A tryptophan on a loop of the target, an SgcJ/EcaC family oxidoreductase from Saccharopolyspora, stood out at the site occupied by this 89-residue minibinder. All structures here were modelled, and every verdict on binding is a prediction drawn from them rather than a measurement.

Target sequence: MAVESNREAIERVVAEVQRTQRAKDAEGFLALFHPDALWTTAAGKVLIGFDAIAEFTRAVLPGASWDGEVTYEAVHVQFLRPDVAAVKVRQIYNSEGTEGAPTYVLTRESDGRWLVHVGQNTLVAS

Starting binder: SALEYPRELVEWLAAQLARTLPREEVAAFAARVLADIENLTSGDLFDAAFELVKDNPDLSIPPKARPGETGSQRARRVLKRLEIAYFSF

The two are predicted to dock like this:
Amino acid sequence: MAVESNREAIERVVAEVQRTQRAKDAEGFLALFHPDALWTTAAGKVLIGFDAIAEFTRAVLPGASWDGEVTYEAVHVQFLRPDVAAVKVRQIYNSEGTEGAPTYVLTRESDGRWLVHVGQNTLVAS
Amino acid sequence: SALEYPRELVEWLAAQLARTLPREEVAAFAARVLADIENLTSGDLFDAAFELVKDNPDLSIPPKARPGETGSQRARRVLKRLEIAYFSF
Repeated sequence: MAVESNREAIERVVAEVQRTQRAKDAEGFLALFHPDALWTTAAGKVLIGFDAIAEFTRAVLPGASWDGEVTYEAVHVQFLRPDVAAVKVRQIYNSEGTEGAPTYVLTRESDGRWLVHVGQNTLVAS
Repeated sequence: SALEYPRELVEWLAAQLARTLPREEVAAFAARVLADIENLTSGDLFDAAFELVKDNPDLSIPPKARPGETGSQRARRVLKRLEIAYFSF
């Protein structure tokens, strides 16, 4: 069997963010997070830890009204440590043209999975 | 509490709208929406916000109008951008 590289695994996590955000799949999205994850939205809402992220996501993602064609591109992957990566992402909501520039920090678990540890979103000025 | 998130969203959205609308008009909007907060969905909230702003041709909230775009079309894009800002990853 082919061994997946760390970069390929990280890009697959970003692709799964895209899939779950398009599908508005709260549980699939939450499965990507580290238990100690941090997330700040582009509006500045601060979410600390998995329980806060899960409560928020379950309340809002299924009912989100944005289109199902949002795209996420990992434009840069930087390994800060062999098991810690910073990822610069470009997200585009194609039907209305909003662009986000989130930064993710991913950590590799002892079982080899890469999880989202930190997420910070920022919307690009239009 | 179970109502913390909907209340926070309403208050945050009202603050965004206050950038361009009279304060008393936005306060009346917020009070009206919060009166039925137990039944409030995000869709209902943004639909109510659209009804408030659809006739405002000088809406000064990003994004800028596109060539040929009507005020109603722009109001929809403005509100979608606000929704994305609040809870998109």

That tryptophan, target W66, met the binder's fourth helix and short tail. Each trial changed the binder and was compared with the incumbent, the best design so far, which stayed in place unless a replacement is noted.

## Trial 1: Position 83

With E83→Q, predicted affinity fell sharply. In helix 4, E83 had hydrogen-bonded to the side chain and backbone of target S65 and rested against target W66. The variant could not be placed reliably. Glutamine keeps the shape but loses the charge, so the carboxylate probably mattered.

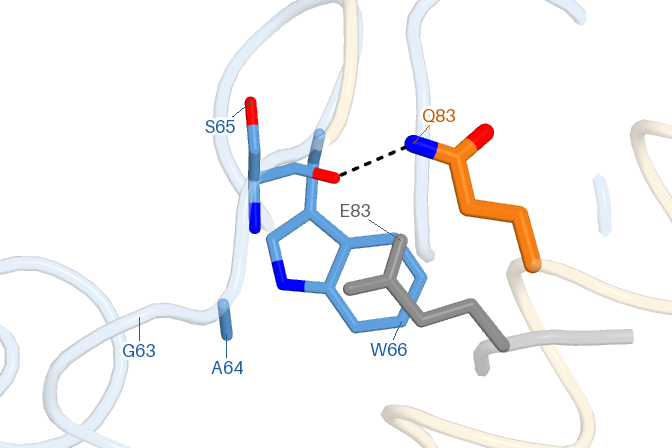
E83→Q near target S65 and W66, with the old side chain gray, the new one orange and target residues blue. Here and below, any dashes link polar atoms that lie close in one sampled model; the text counts only contacts that most of the models share.

## Trial 2: Position 84

In terms of predicted binding, I84→T was a large step backward. In helix 4, I84 had nestled against target W66, Y93 and T98. Threonine lost the tryptophan, the pose shifted, and binder E83 let go of the target S65 backbone. A smaller, more polar side chain apparently suited this aromatic patch poorly.

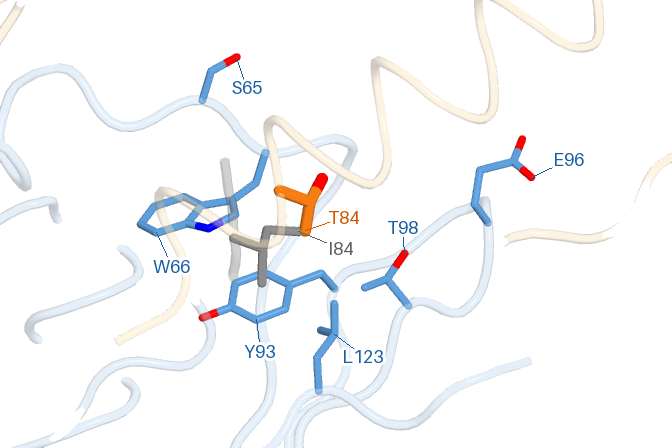
I84→T among target W66, Y93 and T98.

## Trial 3: Positions 8 and 42

The variant with E8→L and S42→D seemed, in the model, to bind far less strongly than the incumbent. Leucine in helix 1 could not keep E8's salt bridge to target K45. In helix 3, serine had only grazed target G63, and aspartate found no lasting partner. The lost bridge was the likelier cause, though the pairing left that open.

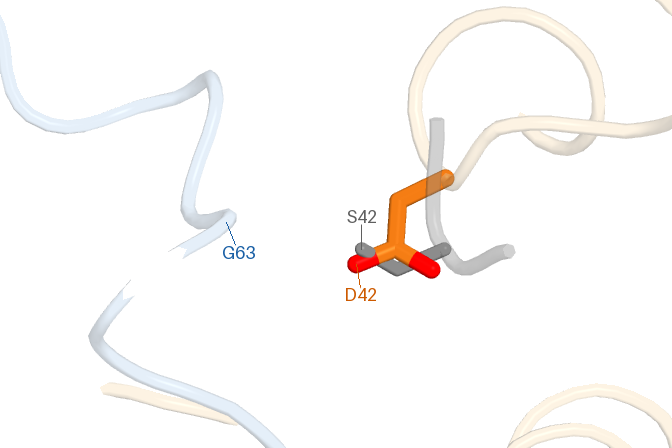
S42→D near target G63.

## Trial 4: Position 89

F89→K registered a drop in predicted affinity. The terminal phenylalanine had filled a hydrophobic pocket that included target V17, F29, F33, W39 and Y104. Lysine still lay against target F29 and W39 and gained a hydrogen bond to target T57, but that probably did not repay the cost of burying a charge.

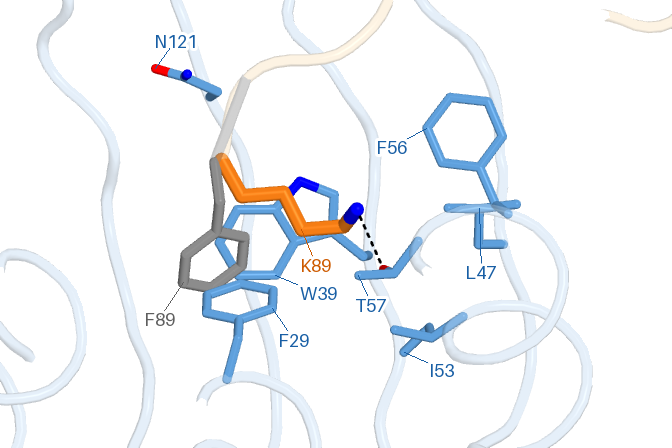
F89→K beside target F29, W39 and T57.

## Trial 5: Position 85

Carrying A85→V, the binder was greatly impaired in predicted binding. At this point in helix 4, the alanine's backbone had hydrogen-bonded to the backbones of target A42 and A43. Valine touched target A43 and L123 but made neither bond, suggesting that its branched side chain held the main chains apart.

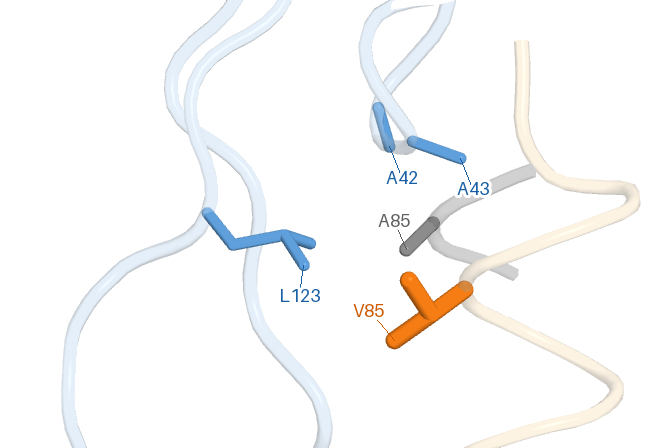
A85→V against target A42, A43 and L123.

## Trial 6: Position 83

The predicted effect of E83→R on affinity was strongly detrimental. Arginine kept a hydrogen bond to target S65 but lost that residue's backbone and the contact with target W66. The pose moved, and new salt bridges from binder K80 to target D67 and E96 did not compensate. A backbone NH needs an acceptor, which arginine's side chain cannot supply.

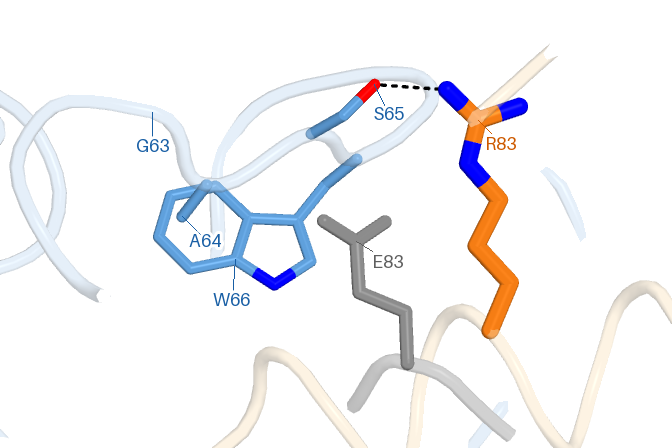
E83→R beside target S65 and W66.

## Trial 7: Positions 77 and 89

With R77→K and F89→L, affinity was expected to decrease. In helix 4, arginine had leaned on target E96, which lysine hardly reached. Leucine kept much of the terminal pocket but no longer touched target V116 or G119. Either loosened contact could have been responsible.

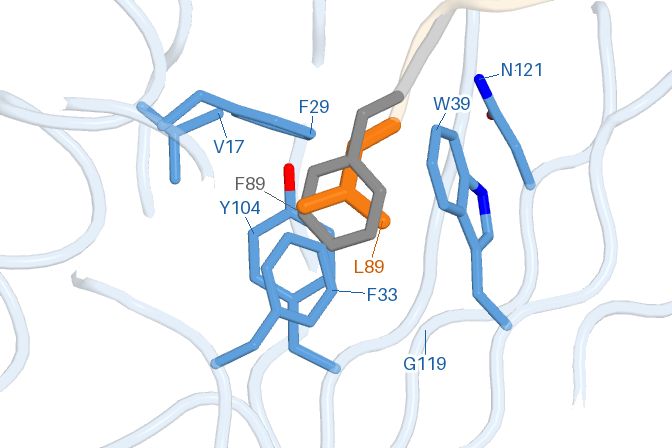
F89→L among target V17, F29, F33, W39 and Y104.

## Trial 8: Positions 84 and 88

For predicted binding, I84→V with S88→T was a major setback. No trustworthy pose emerged. Valine shortened the side chain facing target W66, Y93 and T98, while threonine added a methyl to a tail serine that had hydrogen-bonded to target Q91 and Y93. A gap at one position and crowding at the other were both plausible.

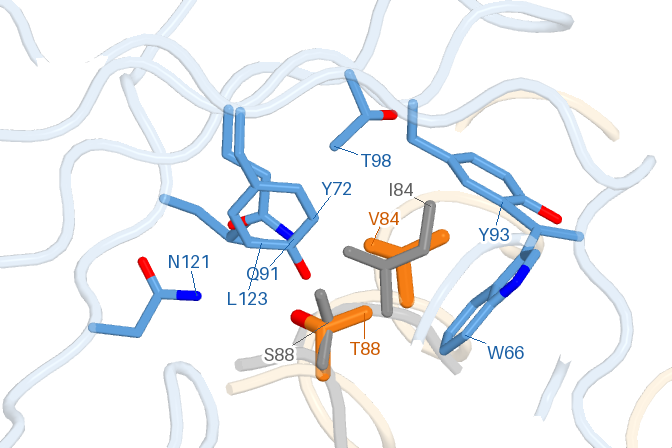
S88→T and I84→V near target W66, Q91, Y93 and T98.

## Trial 9: Position 5

The Y5→S variant appeared in the model to bind about as strongly as the incumbent. In helix 1, tyrosine had covered target F56, A59 and V60, whereas serine merely brushed that helix. The ring seemed to contribute little overall, despite its contacts.

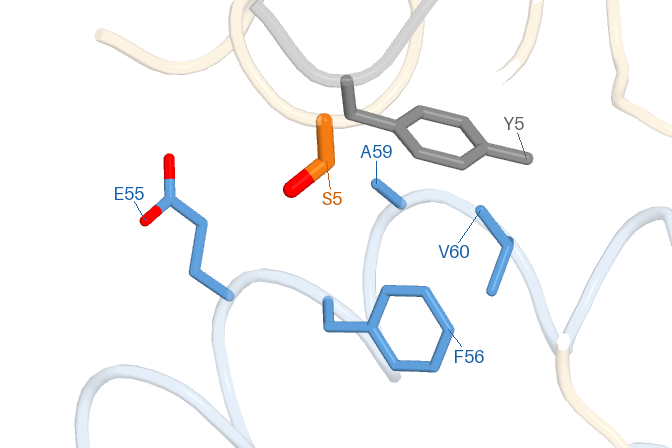
Y5→S facing target E55, F56, A59 and V60.

## Trial 10: Positions 12 and 81

W12→G with R81→I registered a steep drop in predicted affinity. W12 in helix 1 had rested on target A43, and R81 in helix 4 had lain along target L123 and hydrogen-bonded to the target V124 backbone. The variant had no dependable placement. Glycine can destabilize a helix and isoleucine cannot make that bond, but their effects were not separated.

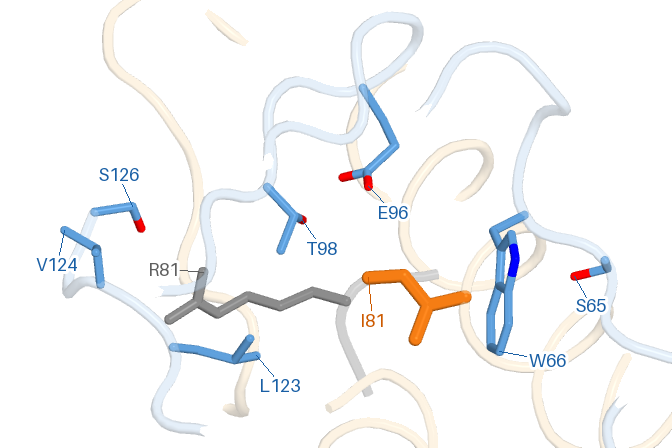
R81→I near target L123 and V124, with the variant laid onto the earlier design's pose.

## Trial 11: Position 64

Carrying K64→R, the binder was essentially unchanged in predicted binding. Both side chains only skimmed target S126 from a binder loop. Exchanging one positive residue for another at the rim probably left the interface little to respond to.

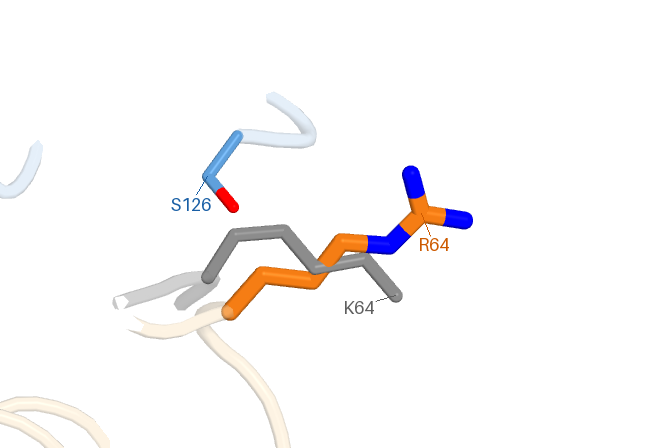
K64→R near target S126.

## Trial 12: Positions 80 and 89

The computed effect of K80→Q with F89→H on affinity was severely detrimental. In helix 4, glutamine stayed against target E96 but lost the lysine's hydrogen bond to target S65. Histidine bonded to target Q21 while giving up pocket contacts such as target V17 and F33. Both the missing bond and a polar ring in greasy surroundings may have contributed.

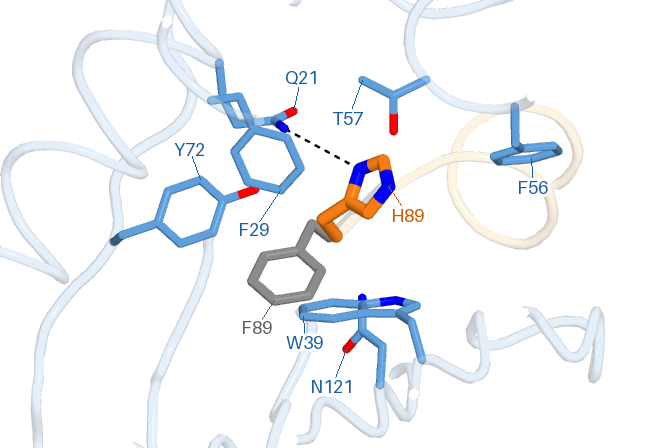
F89→H beside target Q21, F29 and W39.

## Trial 13: Position 8

With E8→N alone, predicted affinity decreased steeply. The shorter, neutral side chain lost the salt bridge to target K45, and binder A85 and Y86 lost backbone hydrogen bonds to target A42 and T41, respectively. The bridge may therefore have helped to seat helix 4 as well as helix 1.

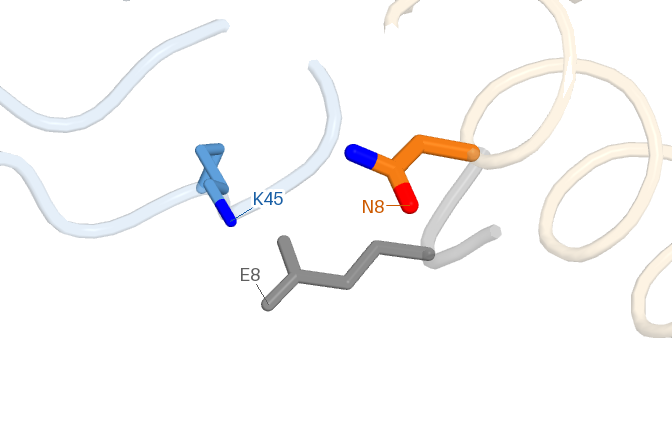
E8→N near target K45.

## Trial 14: Positions 63 and 83

In terms of modelled binding, P63→G with E83→Q fell far behind the incumbent. Binder loop position 63 scarcely met target S126 either way. Glutamine kept the bond to the target S65 backbone but lost the bond to its side chain and the contact with target W66. Given trial 1, the glutamine could account for the decline.

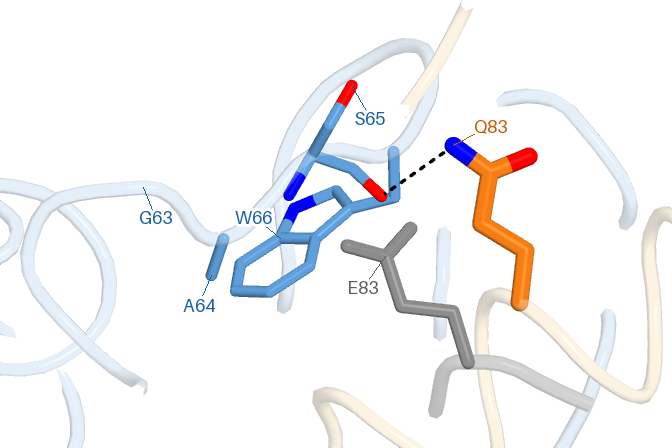
E83→Q beside target A64, S65 and W66.

## Trial 15: Position 84

The I84→P variant was predicted to bind much less strongly than the incumbent. The model could not settle on a pose. Proline lacks both a backbone NH and isoleucine's reach, so it probably distorted helix 4 and left target W66, Y93 and T98 poorly covered.

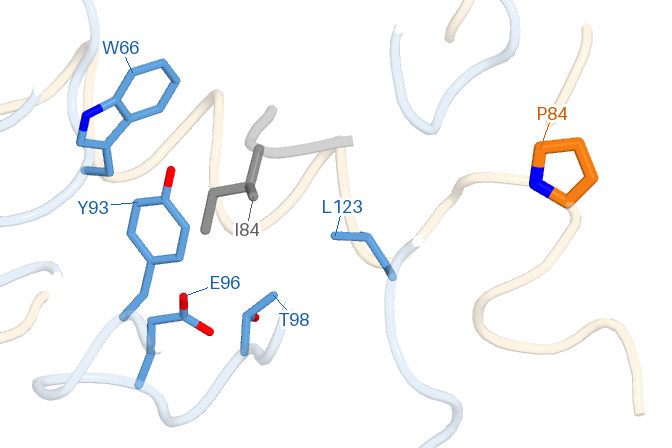
I84→P near target W66, Y93 and T98, with the variant laid onto the earlier design's pose.

## Trial 16: Positions 8 and 83

E8→L with E83→A registered a large fall in predicted affinity. The changes removed the carboxylates that had engaged target K45 and S65, and no reliable complex was found. Their shares were unknown, but each position had already proved sensitive alone in the models.

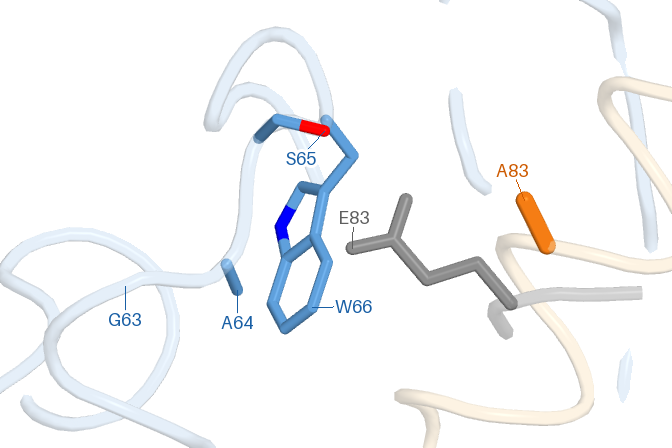
E83→A near target S65 and W66.

## Trial 17: Positions 5 and 42

Carrying Y5→E and S42→A, the binder was improved in predicted binding and became the incumbent. Glutamate traded the tyrosine's hydrophobic contacts for a salt bridge to target K45, the lysine also engaged by binder E8. Alanine made no steady contact where serine had grazed target G63, though it may have stabilized helix 3. Since simply losing the ring had been neutral, the new bridge was a plausible explanation, but neither change was tested alone.

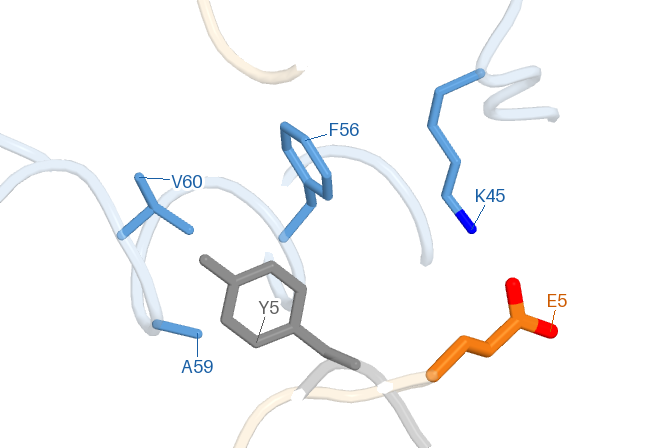
Y5→E near target K45, F56, A59 and V60.

## Trial 18: Position 84

The expected effect of I84→V on affinity was strongly detrimental. Like isoleucine in the new incumbent, valine touched target Y93 and T98, so its own contacts did not explain the result. However, binder K80 lost its hydrogen bond to target S65, and binder A85 its backbone bond to target T41. One carbon fewer may have altered how the helix sat.

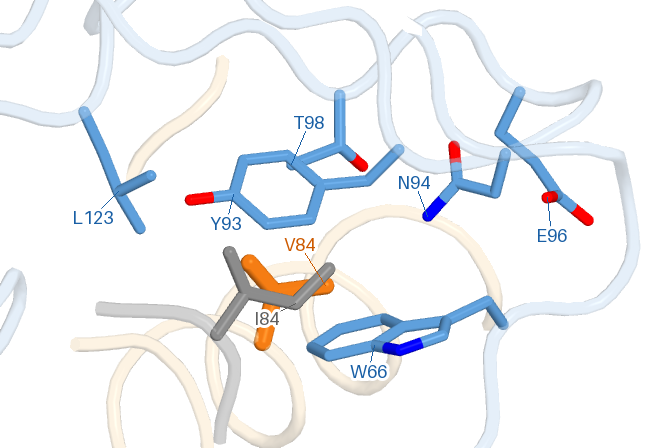
I84→V beside target W66, Y93 and T98.

## Trial 19: Position 89

With F89→A, predicted affinity increased, and the variant became the incumbent. In the preceding design, phenylalanine had touched target F29, F33 and W39. Alanine retained target F29, and its backbone hydrogen-bonded to target Q21, Y72 and Y104. Binder I84 and S88 also regained target W66.

The small side chain probably let the chain end settle among polar partners. Lysine, leucine and histidine may have been too large for this while fitting the pocket less well than phenylalanine. They were tried on the starting design, however, and the last two alongside other changes.

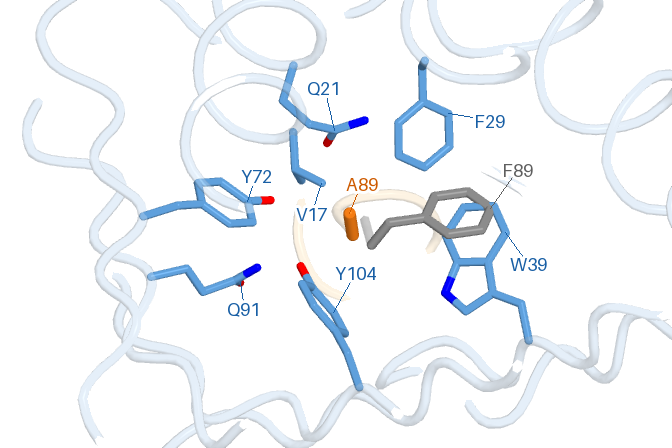
F89→A among target Q21, F29, Y72 and Y104.

## The final design

The overall best carried Y5→E, S42→A and F89→A. It had a confidently modelled interface and was predicted to bind far better than the starting design.

Final binder: SALEEPRELVEWLAAQLARTLPREEVAAFAARVLADIENLTAGDLFDAAFELVKDNPDLSIPPKARPGETGSQRARRVLKRLEIAYFSA

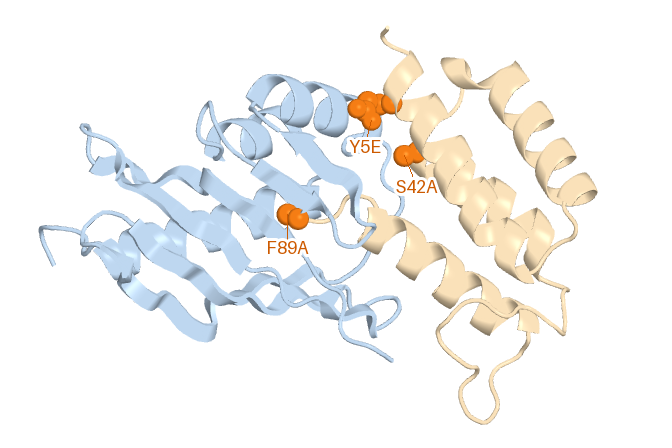
The whole final complex, with the target pale blue, the binder pale orange and the side chains that differ from the start as orange spheres.

The predictions favored leaving the end of binder helix 4 intact: glutamate at 83 for target S65, isoleucine at 84 for target W66, Y93 and T98, and alanine at 85 for backbone bonds to target A42 and A43. In the tail, they favored alanine at 89, with its backbone bonded inside the pocket. Binder Y86 and F87 against target F56, and S88 bonded to target Q91, also carried the interface, though none was varied alone.

In helix 1, the models favored acidic residues facing target K45, clearly at binder position 8 and possibly at 5, despite the nearby like charge of target E55. They argued against removing the carboxylate at binder 8 or 83, shortening 84 or making it proline, enlarging 85 to valine, and burying a positive side chain at 89.